# An antibody Fv against L-dopachrome isomerase

A proline in a loop near the C terminus marks this site on a gastropod L-dopachrome isomerase, offering its rigid ring to the heavy chain of an antibody Fv. All structures and effects described here come from computational prediction, and real binding may differ.

Target: MPCFILFTNVPASAIPKGFLSETTKVIAKAIRKPESYITVRIHPGQMMTHGGTTEPCANSELQAIGHISAEENVEMSKQISEFLKSKLGIDNTRNYIKFTNMAPHEVGYDGTTFGELVKDPKWAALM

Starting Fv: VH: EVQLVQSGAEVKKPGESLKISCKGSGYDDDYYYSGWVRQMPGKGLEWMGIISIESGNARYSPSFQGQVTISADKSITTAYLQWSSLKASDTAMYYCARVDPFTPASFGHWGQGTLVTVSS VL: DIVMTQTPLSSPVTLGQPASISCRSSQSIVNKMGVDLLYWLQQRPGQPPRLLIYETEFQNSGVPDRFSGSGAGTDFTLKISRVEAEDVGVYYCMQVVQIPYTFGGGTKVEIK

Structure prediction before any mutation:
């Protein structure tokens, strides 16, 4: 289920080749889930500022059912911020990351919701 | 911080009934399922079954289907394992474990075990 | 039922040396999302089982870095890079892809 969504003013032309797959690997490590669970969506070239300036900046969101907590978010913020600085030149102080813990009933999958699926424990390995 | 606390040790005779418990405690609602595991003296681990605490729906290993009943009381976040008629071969340590469909660290929390001794 | 076969049955090891435990499943334990659902448990003498590794390779919270898991398909390995005295106990692999969940027969790690 984890979904990572990035909005940035970094132009599309400046996004490195393979950025989607590298981001998938970084998110998988950060949230401690296999890459096969993860969707990554990148929105470059956004009209945005941070602190009133147009230098590289970002807003992002990591959505998941579970693995979102005060302690876990600190380490994930570090890992994601280092990656964005390394690959896109976005300073740590110029990006915000929203961590969103989703309720199972809020996520549709396979024609139903995770809230319905987990009522039967045969889905105990559901992820 | 999540803890599973099991009921105390039991000494029983063949033919008696027994119900042991596993209570989840902690500050969150991520105790979705309780799994039950048997360990006979000196032996390995055997999965017995699993129950949804919320729905009360249970699933059993074929080896234990019809041999035990797994139930739950969601109002006190407690799972139960029960026998209608104990046998000497039911002598074992019984563990409960937390199973979570959304975090990959299922079986990351275990009860302390309940020793059941069945002898004449 | 999916049969899990562990080798060796016993692994006596010198302190500070590596240990390697093998687990083989009788069929694929990949879920519909492509994840190998192989777990490793440690049981110290007189204690309940403790989760070491989930989903083949990921360490559970609080597990020392010397424990690592690898594998794919039907062949899986738990490695202890440098065995310490507190690592004595029995190790179990477990598949959680389908009910009934099944364990390997266990591998006893002991200091020689």

Numbering runs sequentially along each chain, not by an antibody scheme. The proline is target P121. Nearby, heavy-chain F102 lies against target I65, P104, F114, V118 and M127, while the light chain covers target P34 and Y37.

## The heavy chain around target P121

The first variant is heavy-chain S52N+R59Q. S52 only grazes the target, whereas R59 forms a salt bridge with target D120 and lies against the like-charged K122. Given these mutations, the Fv is predicted to bind much as before. Both new side chains make only glancing contact. Losing the salt bridge may be offset by relief of the repulsion. The starting design remains the baseline.

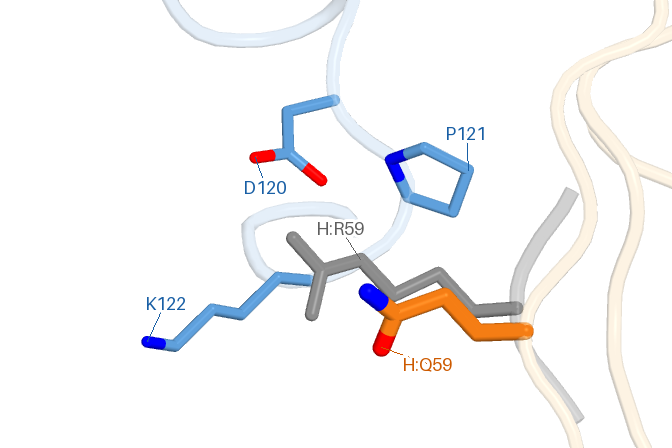
Heavy-chain R59Q beside target D120, P121 and K122, with the old side chain gray, the new one orange and target residues blue. The close-ups each come from a single predicted structure, whose polar contacts are dashed; the text goes by what most predictions agree on, which may be fewer bonds.

Heavy-chain Y33L+R59Y replaces the same arginine, along with a tyrosine that touches target V118, P121 and A124 and hydrogen-bonds to the V118 backbone. Bearing this pair, the Fv has about the same predicted affinity, and the baseline stands. L33 keeps only target P121, and Y59 rests on target K122. Neither lost polar interaction looks indispensable, though the mutations could compensate for each other.

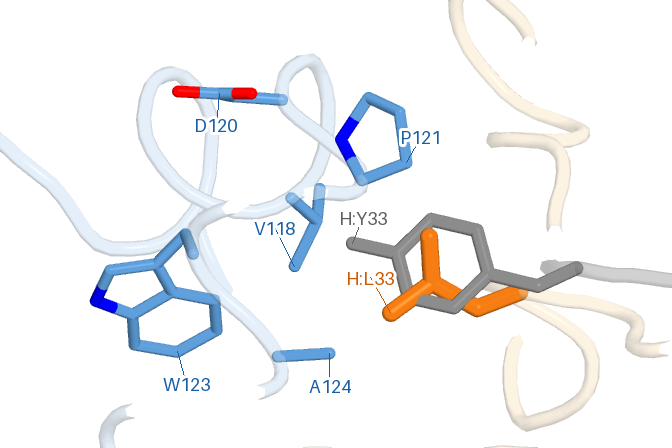
Heavy-chain Y33L with target V118, P121 and A124.

Heavy-chain I50R changes an isoleucine that sits against target P121. Carrying it, the Fv is expected to bind worse than the baseline. No reliable pose emerges, so there are no contacts to interpret, but a long, charged side chain plausibly fits poorly against a nonpolar ring.

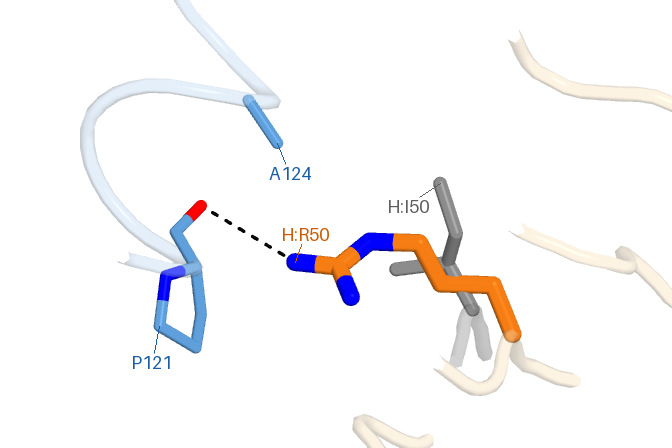
Heavy-chain I50R near target P121 and A124.

## Target P34, Y37 and the C-terminal loop

In light-chain V35W+E55Y, both original residues touch target P34, and the valine also touches target Y37. The pair seems to diminish modelled affinity. W35 hydrogen-bonds to target S36, and Y55 to target Y37 and the M127 backbone. However, position 35 gives up its packing against target Y37, and light-chain F58 leaves target P34. The larger rings may cost more in fit than their hydrogen bonds return.

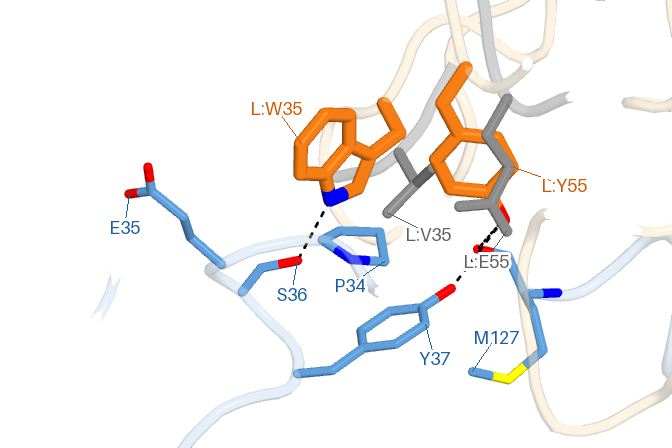
Light-chain V35W+E55Y with target P34, S36, Y37 and M127.

Heavy-chain P101V + light-chain V35K alters that valine again, together with a proline contacting target V118 and A124. Computationally, this variant binds less well than the baseline. V101 retains only target V118, K35 finds no stable partner, and light-chain N31 loses its hydrogen bond to target Y37. Either a charge on a nonpolar patch or a loosened heavy-chain loop could be responsible.

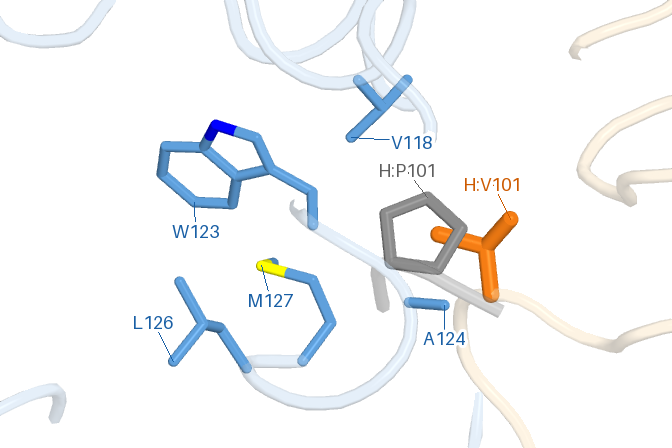
Heavy-chain P101V with target V118, A124 and M127.

Heavy-chain N57V+V99A removes an asparagine that hydrogen-bonds to the target K119 backbone and trims a valine that brushes target A124. With these mutations, the Fv is predicted to bind better, and it becomes the baseline. V57 settles on target P121, A99 makes no lasting contact, and heavy-chain Y31 gains target P104 and V118. Nonpolar cover for P121 is an attractive explanation, although neither mutation is tested alone.

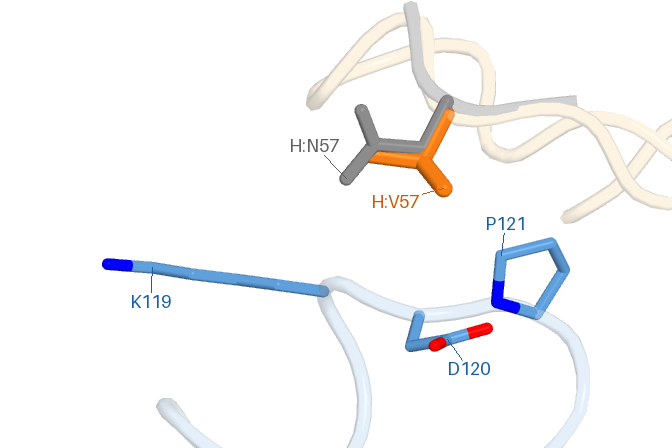
Heavy-chain N57V beside target K119, D120 and P121.

Light-chain G34L+L37V changes two residues that are peripheral in this baseline: G34 skims target S36, and L37 skims target Y37, A124 and A125. Bearing both, the Fv binds with similar computed strength, and the pair is not kept. L34 stays marginal and V37 loses touch with the target. Elsewhere, new backbone hydrogen bonds to target W123 and M127 may balance lost polar contacts with target Y37 and D110.

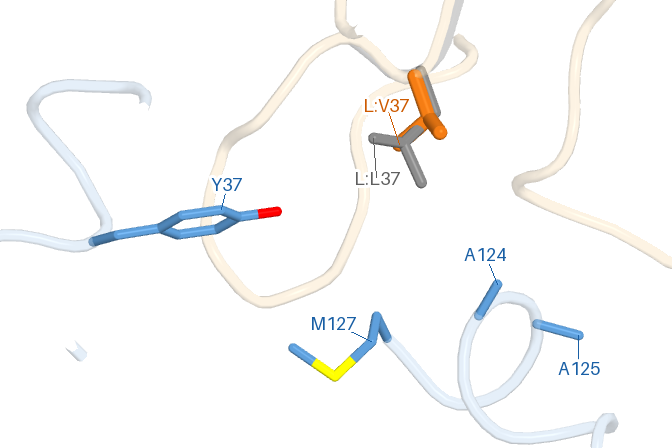
Light-chain L37V with target Y37, A124 and A125.

Heavy-chain S52V+S55Y replaces one serine at the fringe of target P121 and another that touches target K119 and hydrogen-bonds to its backbone. Carrying these, the Fv is expected to bind like the baseline, which stays. V52 reaches target P121, while Y55 lies against target K119 without the hydrogen bond. Added packing perhaps just pays for the lost bond.

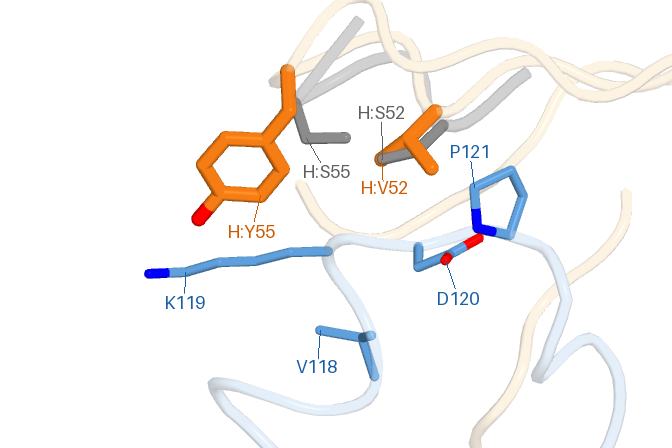
Heavy-chain S52V+S55Y along target V118 through P121.

## The edge at target R32 and H67

Light-chain Y54F deletes the hydroxyl of a framework tyrosine that hydrogen-bonds to the target R32 backbone. In the prediction, this appears to lower affinity. The remaining ring hardly reaches R32. With so small a change made alone, the hydrogen bond is the likely cause, a reminder that framework residues can contribute to an interface.

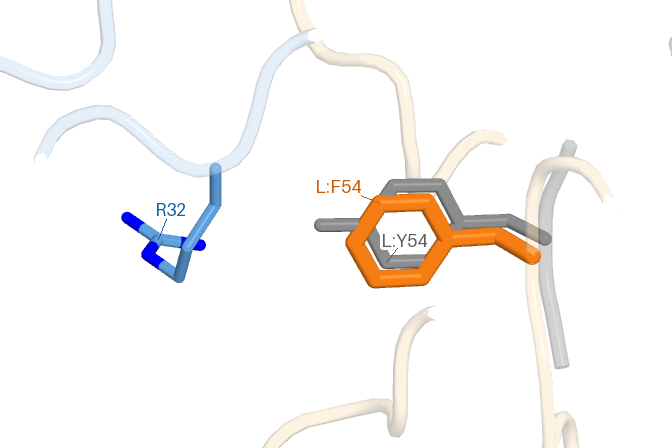
Light-chain Y54F beside target R32.

Heavy-chain P104S replaces a CDR-H3 proline resting on target K33 and H67. Its computed binding compares favorably with the baseline, and the mutation is carried forward. The backbone of S104 now hydrogen-bonds to target H67, although light-chain E55 loses a hydrogen bond to target Y37. Proline lacks an amide hydrogen and restricts the backbone, so removing it may be what permits the new bond.

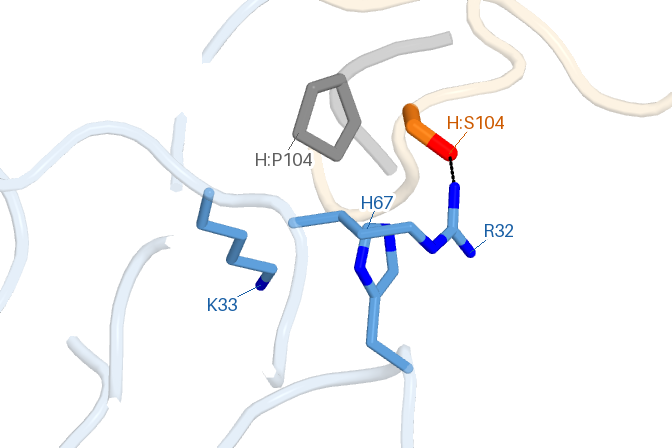
Heavy-chain P104S with target R32, K33 and H67.

Next door, heavy-chain T103S takes a methyl group from a threonine that leans on target H67. If the Fv is given this mutation, it is expected to bind worse. S103 trades that packing for a backbone hydrogen bond to H67, and light-chain M33 loses its bond to target S36. Several contacts also appear elsewhere, so the contacts do not clearly explain the result; threonine's branch may help shape the loop.

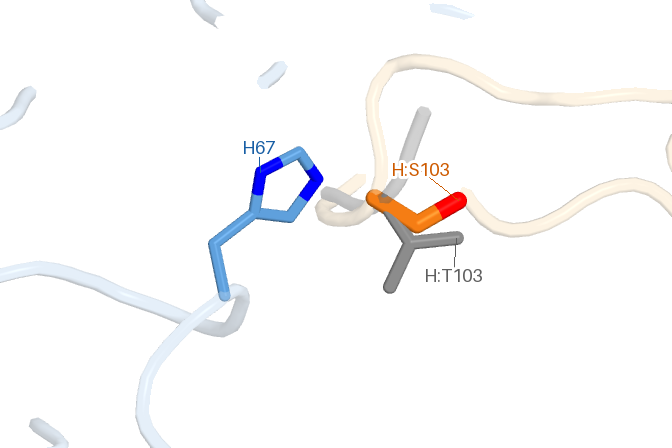
Heavy-chain T103S beside target H67.

## The two proline patches, target P121 and P34

Heavy-chain R59W + light-chain F58V involves both patches. R59 pairs with target D120 and touches P121, while F58 spans target R32, K33 and P34. Bearing these mutations, the Fv is predicted to bind far less strongly. W59 lies on target P121 and K122, but V58 has no persistent contact. Since earlier variants tolerate losing the salt bridge, suspicion falls on the missing phenylalanine, though tryptophan's bulk may contribute.

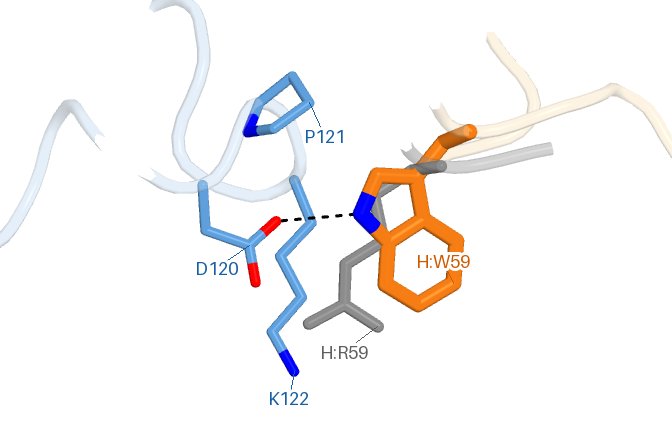
Heavy-chain R59W with target D120, P121 and K122.

Heavy-chain V57I + light-chain V35F enlarges two valines, the first on target P121 and the second on target P34 and Y37. Carrying both, the Fv is modelled as binding far worse than the baseline. I57 keeps its contact, whereas F35 loses target Y37, as tryptophan does at this position. The ring may be too large, but the modest change in contacts does not account for so big a drop, and the isoleucine cannot be excluded.

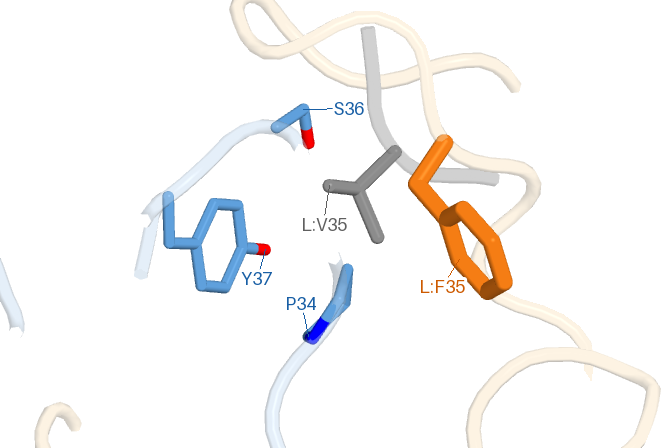
Light-chain V35F with target P34, S36 and Y37.

Heavy-chain A105S + light-chain V35A changes an alanine with no stable target contact and shortens the valine on target P34 and Y37. The pair seems to enhance predicted affinity and becomes the baseline. A35 keeps both partners, while S105 remains off the target. Elsewhere, light-chain M33 gains target F114, heavy-chain S52 meets target P121, and heavy-chain P101 bonds backbone to backbone with target M127. A smaller residue at light-chain 35 may let the Fv seat more closely, though the serine could also act through its loop.

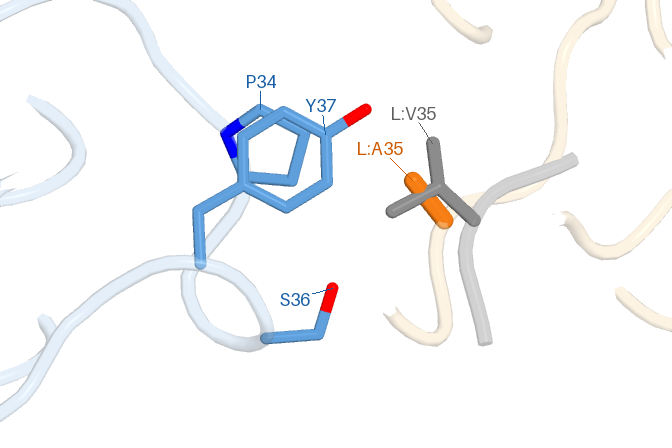
Light-chain V35A with target P34, S36 and Y37.

## The whole interface

The best design combines heavy-chain N57V+V99A+P104S+A105S with light-chain V35A. It is predicted to bind far better than the starting Fv, with a confidently modelled interface.

Final Fv: VH: EVQLVQSGAEVKKPGESLKISCKGSGYDDDYYYSGWVRQMPGKGLEWMGIISIESGVARYSPSFQGQVTISADKSITTAYLQWSSLKASDTAMYYCARADPFTSSSFGHWGQGTLVTVSS VL: DIVMTQTPLSSPVTLGQPASISCRSSQSIVNKMGADLLYWLQQRPGQPPRLLIYETEFQNSGVPDRFSGSGAGTDFTLKISRVEAEDVGVYYCMQVVQIPYTFGGGTKVEIK

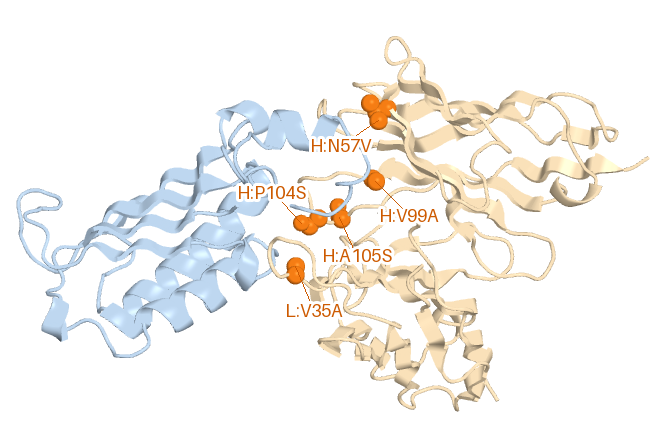
The final complex, with the target pale blue, the Fv pale orange and side chains that differ from the start as orange spheres.

The predictions favor nonpolar cover for target P121, supplied by heavy-chain I50 and V57, and disfavor arginine at heavy-chain 50. Heavy-chain 33, 52, 55 and 59 tolerate some paired substitutions. Heavy-chain F102 occupies the hydrophobic patch around target F114 and V118, although no variant tests it. Beside target H67, the preference is for threonine at heavy-chain 103 and serine over proline at 104.

On the light chain, the predictions favor tyrosine at 54 for its bond to the target R32 backbone. Less directly, from paired mutations, they favor an aromatic ring at 58 across target R32 to P34, and a small nonpolar residue at 35 that touches both target P34 and Y37. Bulky rings and lysine at light-chain 35 are best avoided: every variant carrying one has weaker predicted binding, even where new hydrogen bonds form.